# Mutations at the interface of a nanobody and a DUF309 protein

The nanobody (VHH) covers a surface of helices and loops on a DUF309 domain-containing protein from a Marinimicrobia bacterium. Three stretches of the target form this site, mixing charged side chains, hydrophobic groups and accessible backbone. All structures and binding outcomes described here are computed predictions, not measurements.

Target sequence: MKLKSEILDKDDLIQEDLFLRGVKAFNERDFFEAHELWEELWSEYNLSDRIFVQGMIQAAVGFYHLFTDNLKGAKSLIQKSLNKLHNGSETIQWSKIHRNIDVEAFVKRLNICLEKLMVISDCSEFNLELVPSIVFTSKSNDG

Starting nanobody: EVQLVESGGGLVQAGGSLRLSCVASGITLDKGASAWYRQPPGNERDWVATILLGSIIYADSVKGRFTVSRDNAKNTLYLQMNSLEPEDTATYYCWDYKHRIWGQGTLVTVSS

Predicted complex (target, then binder):
Amino acid sequence: MKLKSEILDKDDLIQEDLFLRGVKAFNERDFFEAHELWEELWSEYNLSDRIFVQGMIQAAVGFYHLFTDNLKGAKSLIQKSLNKLHNGSETIQWSKIHRNIDVEAFVKRLNICLEKLMVISDCSEFNLELVPSIVFTSKSNDG
Amino acid sequence: EVQLVESGGGLVQAGGSLRLSCVASGITLDKGASAWYRQPPGNERDWVATILLGSIIYADSVKGRFTVSRDNAKNTLYLQMNSLEPEDTATYYCWDYKHRIWGQGTLVTVSS
């Protein structure tokens, strides 16, 4: 008697697959692919967390710009990503863990990246070890 | 006309070393980031390392064992692989971020 639940969840499975493939691409430093997968997710589905996904897209585009020698684009998109992921407050608008990833850690690293981007004059001056990886966690909530 | 050509793969015993090369033509490697990726048999492509002039970052699984370098005069990217393990068995690919092109790959087989 599992047929009904499998049919009901098909769109959710596709959406989850797009998100997770984007995370894999991002962590493999294929930022163009990450942005394409998440943009498909964002444009083709009605998401309750569209702003979060858009913030992730903008992070990917920011690092794509960094890796393709566009410092201005990198600064702009990382700032836009930060604005969406923590809504301009000192607290993250999203819970510290969202979609099973550690959003708090990711945002902290994006802030460090932006600070460094603001003080360099060329992309080759950027320390690539600062580029974040997205970390999954087994504790998506405490509630 | 734009091309990346990898070479230097082969069969090696665990604990051994190999040096891979990626020669670029039609583009200049030093104008953006370049990377090494690998695809284990029957698995998806995995990131190995990225170099942008002045900085290099490695995947955790290869850090301390692999070294990336670039010779701009030869327009060539290198991957020095030491302390090889069977899980390093894969086809290794060179990638250019700006032009979004792959080489044909070079097979590395590490036997136990």

Numbering is sequential along each chain and follows no antibody scheme. In the starting model, the binder's framework meets the target's Lys24, Glu28 and Arg29. CDR1 lies against the target's Phe67, CDR2 against Phe67 and the stretch from Cys123 to Glu129, and CDR3 against Arg29, Phe32 and Phe67. Each mutant is built from, and compared with, the best design so far, called the reference.

## CDR2 beside the target's Leu128

I56T, when placed in the starting design, seems favorable to predicted binding. The binder's Ile56 only grazes the target's Glu129, and Thr56 stays marginal, near Leu128 and Glu129. Elsewhere, the binder's Lys31 gains contact with the target's Asp69. A smaller, polar residue may suit this edge, although the contacts offer no firm explanation. The mutant becomes the reference.

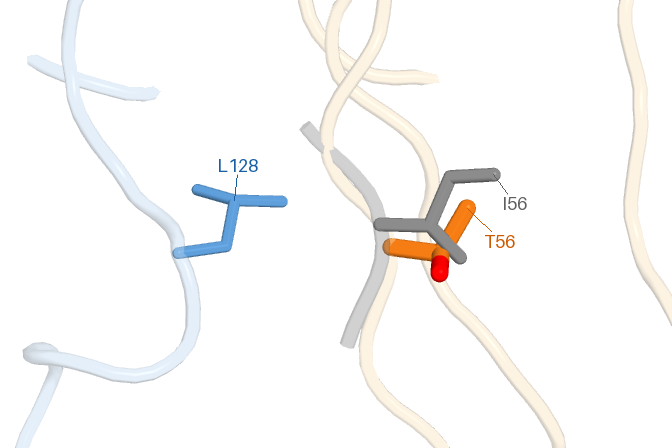
I56T near the target's Leu128, with the old side chain in gray, the new one in orange and target residues in blue. Dashes in these pictures mark polar contacts in a single prediction; the discussion ignores those that don't recur across predictions.

The modeled complex suggests that S34T+I57S tightens binding relative to the reference. Position 34, in CDR1, has no stable target contact before or after. In CDR2, Ser57 keeps the isoleucine's contact with the target's Leu128 but gives up Glu129, while the binder's Thr50 now also reaches Leu128. Removing a hydrophobic group beside a carboxylate may help, but neither mutation can be credited alone. Both are carried forward.

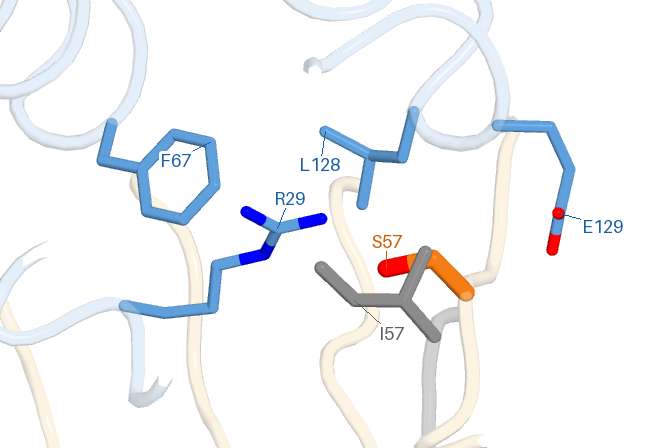
I57S with the target's Arg29, Phe67, Leu128 and Glu129.

## CDR3 and CDR1 around the target's Phe67

With Y97L, the binder is predicted to grip the target far worse. Tyr97 of CDR3 hydrogen-bonds to the backbone of the target's Arg29 and rests against Phe67, whereas the mutant cannot be placed reliably on the target. Leucine has neither the ring nor the hydroxyl, which suggests that hydrophobicity alone is insufficient here. Tyr97 stays.

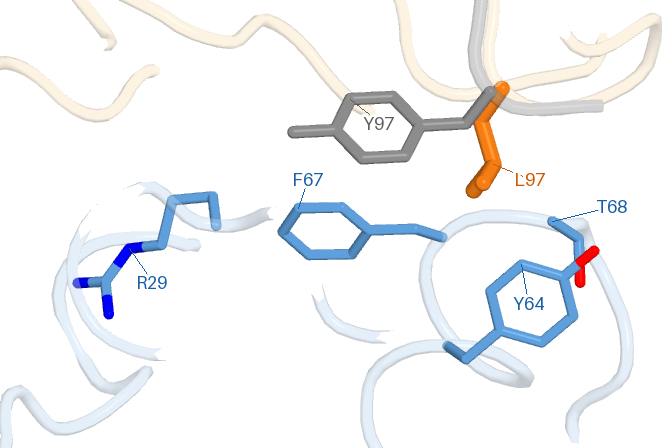
Y97L, laid onto the reference's pose, with the target's Arg29, Tyr64, Phe67 and Thr68.

G32L appears unfavorable to computed binding. Gly32 of CDR1 only skims the target's Phe67 and Asp69. Leu32 settles against the target's Thr68, as does the binder's Lys98, but Tyr97 loses its hydrogen bond to the target's Arg29 backbone. The added packing may not repay that loss, and the mutation is dropped.

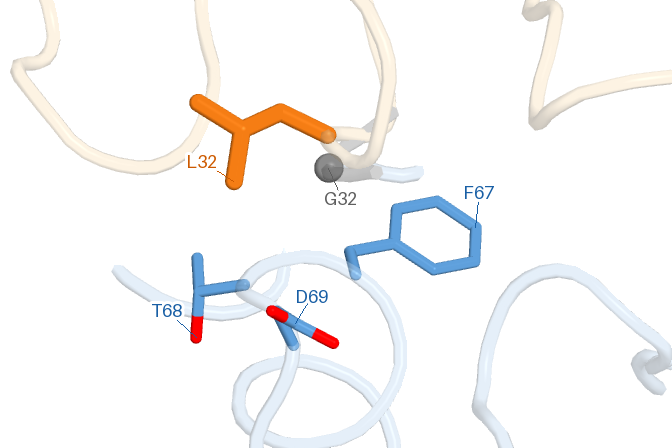
G32L beside the target's Phe67, Thr68 and Asp69.

The model suggests that G32P loosens binding. Like glycine, proline makes only glancing contacts, in its case with the target's Phe67 and Thr68. Since both replacements fare worse, the loop may depend on glycine's small size or backbone freedom. The reference keeps Gly32.

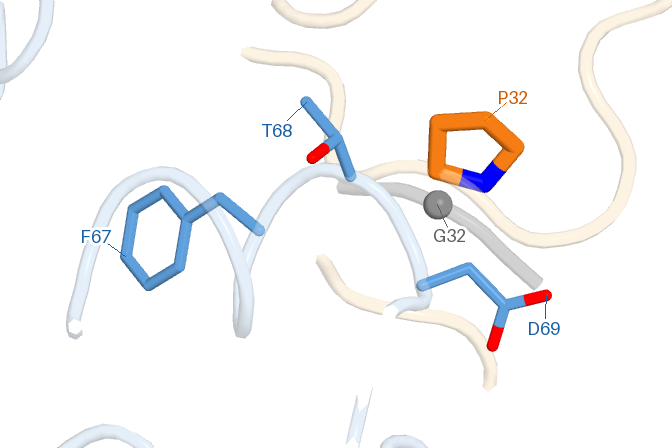
G32P beside the target's Phe67, Thr68 and Asp69.

## CDR2 along the target's Cys123 to Glu129

With S55I, the binder is expected to hold the target far less well. In the reference, Ser55 hydrogen-bonds to the target's Asn127 and to the backbone of Phe126 and Leu128, lying close against Asn127 and Leu128. The mutant yields no dependable binding arrangement. Isoleucine removes the hydroxyl and adds bulk, probably a poor match for a snug polar site. Ser55 is retained.

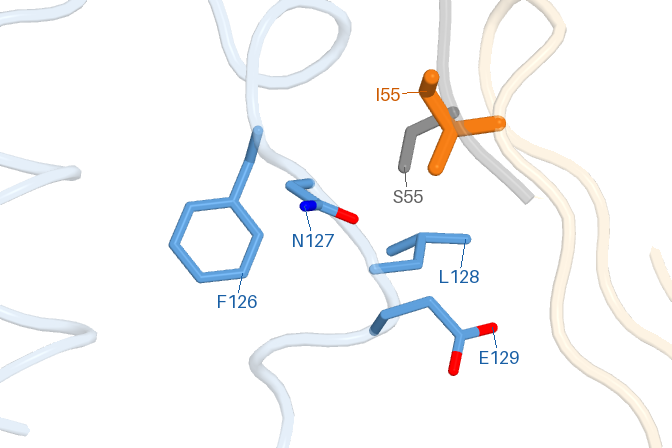
S55I with the target's Phe126, Asn127, Leu128 and Glu129.

L52A seems unfavorable to predicted binding. The binder's Leu52 leans on the target's Leu128, which alanine scarcely reaches. The shorter side chain presumably buries less hydrophobic surface, and the mutation is not kept.

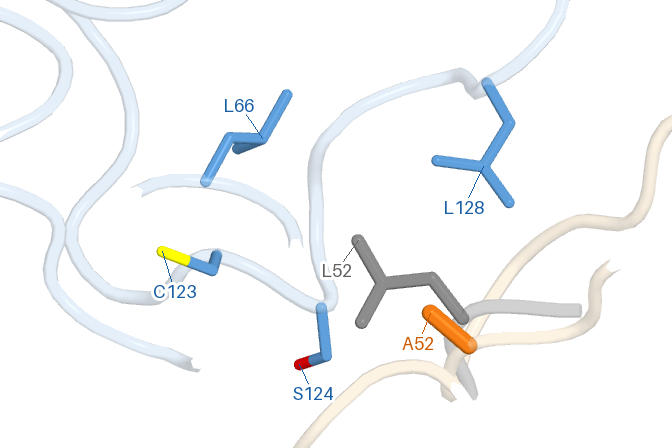
L52A with the target's Leu66, Cys123, Ser124 and Leu128.

The modeled complex suggests that L52W leaves binding essentially unchanged. Tryptophan exchanges the contact with the target's Leu128 for contacts with Phe67, Asp69, Cys123 and Ser124. The site apparently has room for a large ring, but the wider reach brings no net benefit. Leu52 remains.

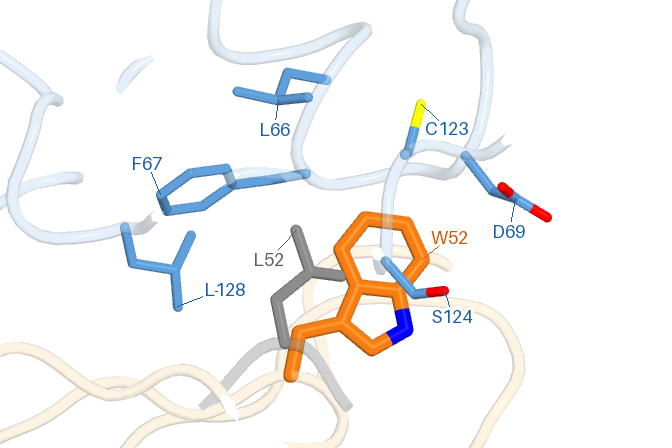
L52W among the target's Leu66, Phe67, Asp69, Cys123, Ser124 and Leu128.

With T56L, the binder's predicted grip weakens. Both side chains merely brush the target's Leu128 and Glu129, so contacts do not account for the difference. Threonine has now outperformed both isoleucine and leucine, consistent with a preference for a small polar residue at this edge. Thr56 stays.

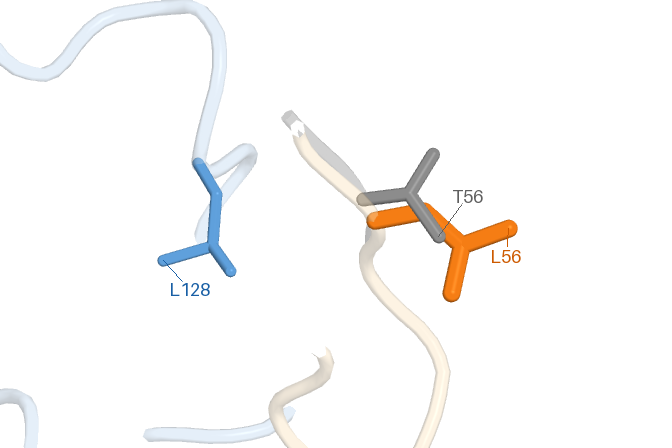
T56L near the target's Leu128.

## CDR3 and CDR1 facing the target's Phe32, Phe67 and Thr68

K98L, when placed in the reference, appears favorable to computed binding. Lys98 of CDR3 hardly meets the target's Thr68, whereas leucine sits against it. A branched nonpolar side chain may cover the threonine's methyl group better than a flexible, charged one. This mutant becomes the reference.

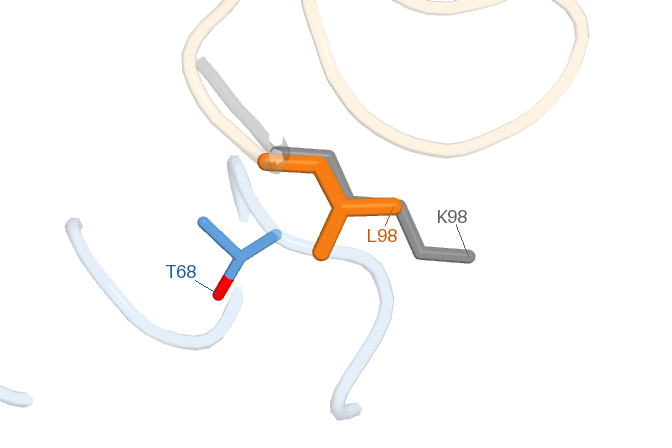
K98L beside the target's Thr68.

The model suggests that Y97I+R100K greatly loosens binding. In the reference, Tyr97 engages the target's Arg29 backbone and Phe67, and the binder's Arg100 lies against the target's Phe32. The mutant's position on the target is too uncertain to assign contacts. Losing tyrosine could be enough, as Y97L suggests, but the share of R100K is unknown. Neither mutation is kept.

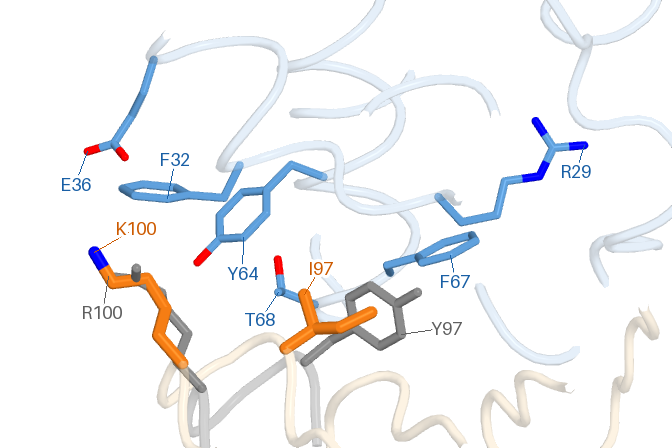
Y97I+R100K with the target's Arg29, Phe32, Glu36, Tyr64, Phe67 and Thr68.

With A33L, the binder is predicted to grip the target far worse. Ala33 of CDR1 nestles against the target's Phe67, and their backbones share a hydrogen bond. No trustworthy complex emerges for the mutant. So close an approach probably leaves no room for leucine, and Ala33 is retained.

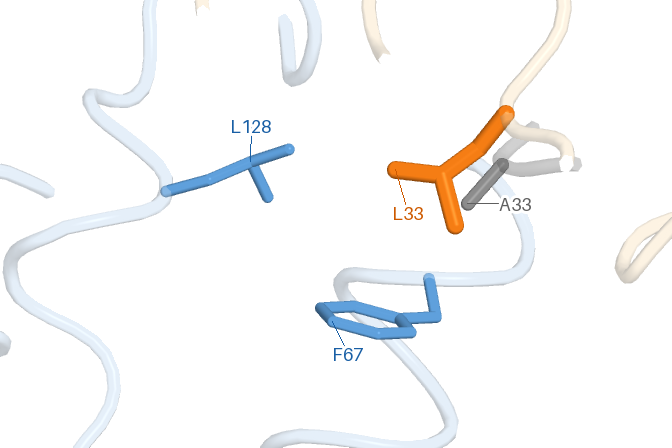
A33L with the target's Phe67 and Leu128.

Y97T+R100Q seems strongly unfavorable to predicted binding. Thr97 contacts the target's Tyr64 in place of Arg29 and Phe67, while Gln100 only grazes Tyr64 and the Phe32 ring on which arginine rested. The binder's Trp47 also loses a backbone hydrogen bond with the target's Glu28. A new salt bridge from the binder's Lys63 to the target's Glu129 evidently does not compensate. The two mutations' effects cannot be separated, and both are discarded.

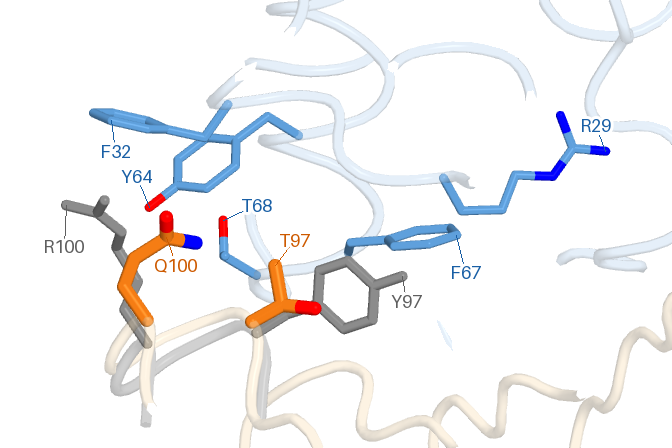
Y97T+R100Q with the target's Arg29, Phe32, Tyr64, Phe67 and Thr68.

## CDR2 near the target's Ser124 and Asn127

The modeled complex suggests that L53G tightens binding. The binder's Leu53 rests on the target's Ser124, which glycine only just reaches. Reduced contact does not itself explain the gain. Glycine may ease the CDR2 turn, or remove a hydrophobic group from a polar setting. The mutation is carried forward.

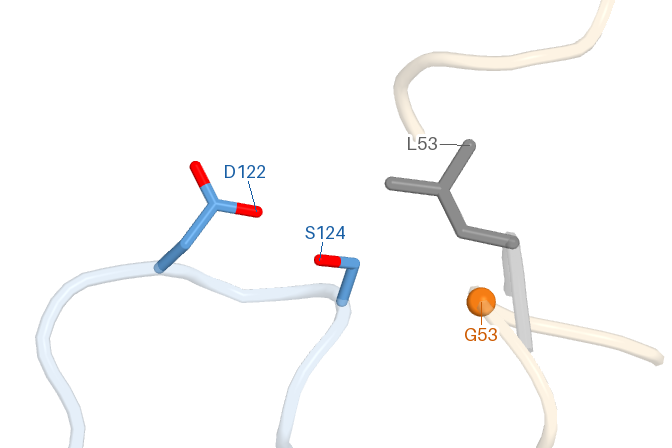
L53G near the target's Asp122 and Ser124.

With L52F, the binder is expected to grip the target about as well as before. In the current reference, Leu52 contacts the target's Leu66, Cys123, Ser124 and Leu128. Phenylalanine keeps all but Leu66 and adds Phe67 and Asp69. As with tryptophan, a larger hydrophobic group seems tolerated without being rewarded, so Leu52 stays.

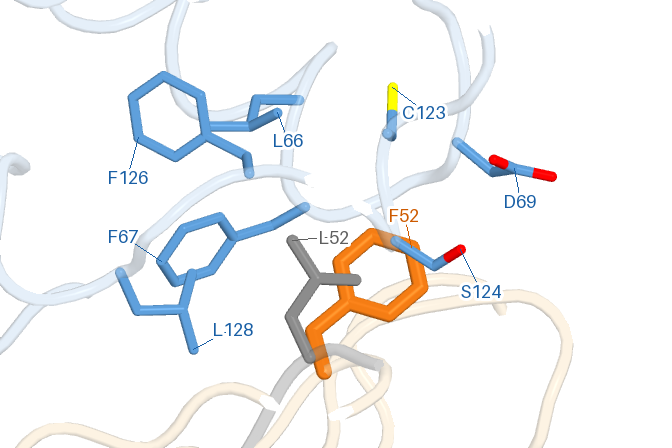
L52F among the target's Leu66, Phe67, Asp69, Cys123, Ser124, Phe126 and Leu128.

S55T appears inconsequential for computed binding. In this reference, Ser55 touches the target's Leu128 and hydrogen-bonds to its backbone. Threonine bonds to the backbone of both Phe126 and Leu128 and lies against Asn127. Since threonine is branched like isoleucine, the contrast with S55I points to the hydroxyl, and perhaps modest size, as what matters. Ser55 is kept.

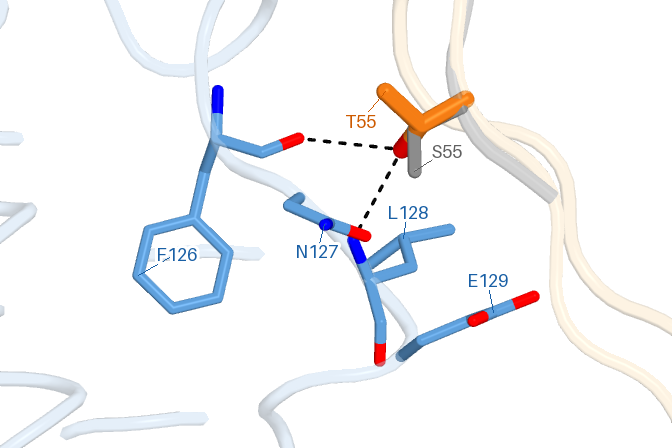
S55T with the target's Phe126, Asn127, Leu128 and Glu129.

## The whole interface

The best design carries S34T+L53G+I56T+I57S+K98L. It is predicted to bind far better than the starting nanobody, and its interface is modeled with confidence.

Final sequence: EVQLVESGGGLVQAGGSLRLSCVASGITLDKGATAWYRQPPGNERDWVATILGGSTSYADSVKGRFTVSRDNAKNTLYLQMNSLEPEDTATYYCWDYLHRIWGQGTLVTVSS

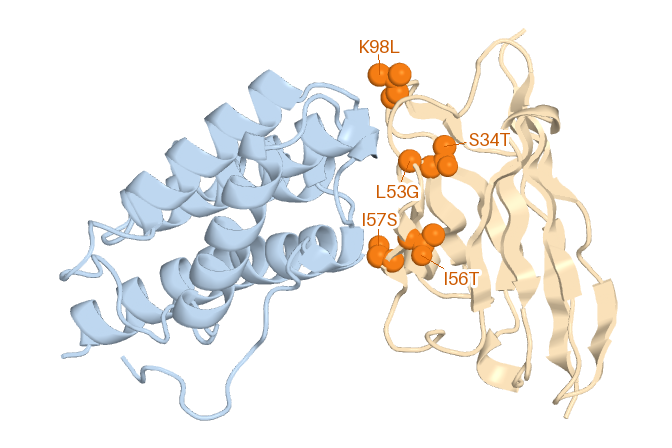
The final complex, with the target in pale blue, the binder in pale orange and side chains that differ from the start as orange spheres.

The predictions favor a binder that hydrogen-bonds to the target's backbone while covering its Phe67 and Leu128. On the binder, this means tyrosine at 97, a compact alanine at 33 and serine or threonine at 55. Position 52 suits leucine, with aromatic residues doing about as well. The binder's Tyr37 and Trp47 hydrogen-bond to the target's Glu28, its Glu44 forms a salt bridge with the target's Lys24, and its Thr50 touches both Phe67 and Leu128, although none of these is tested. The binder's Arg100 covers the target's Phe32 but is never varied alone.

Around this core, the models favor leucine at binder position 98, glycine at 32 and 53, and threonine at 56, with Thr34 and Ser57 supported only as a pair. They disfavor replacing Tyr97, putting bulky aliphatic residues at 33, 55 or 56, placing leucine or proline at 32, and shortening position 52 to alanine.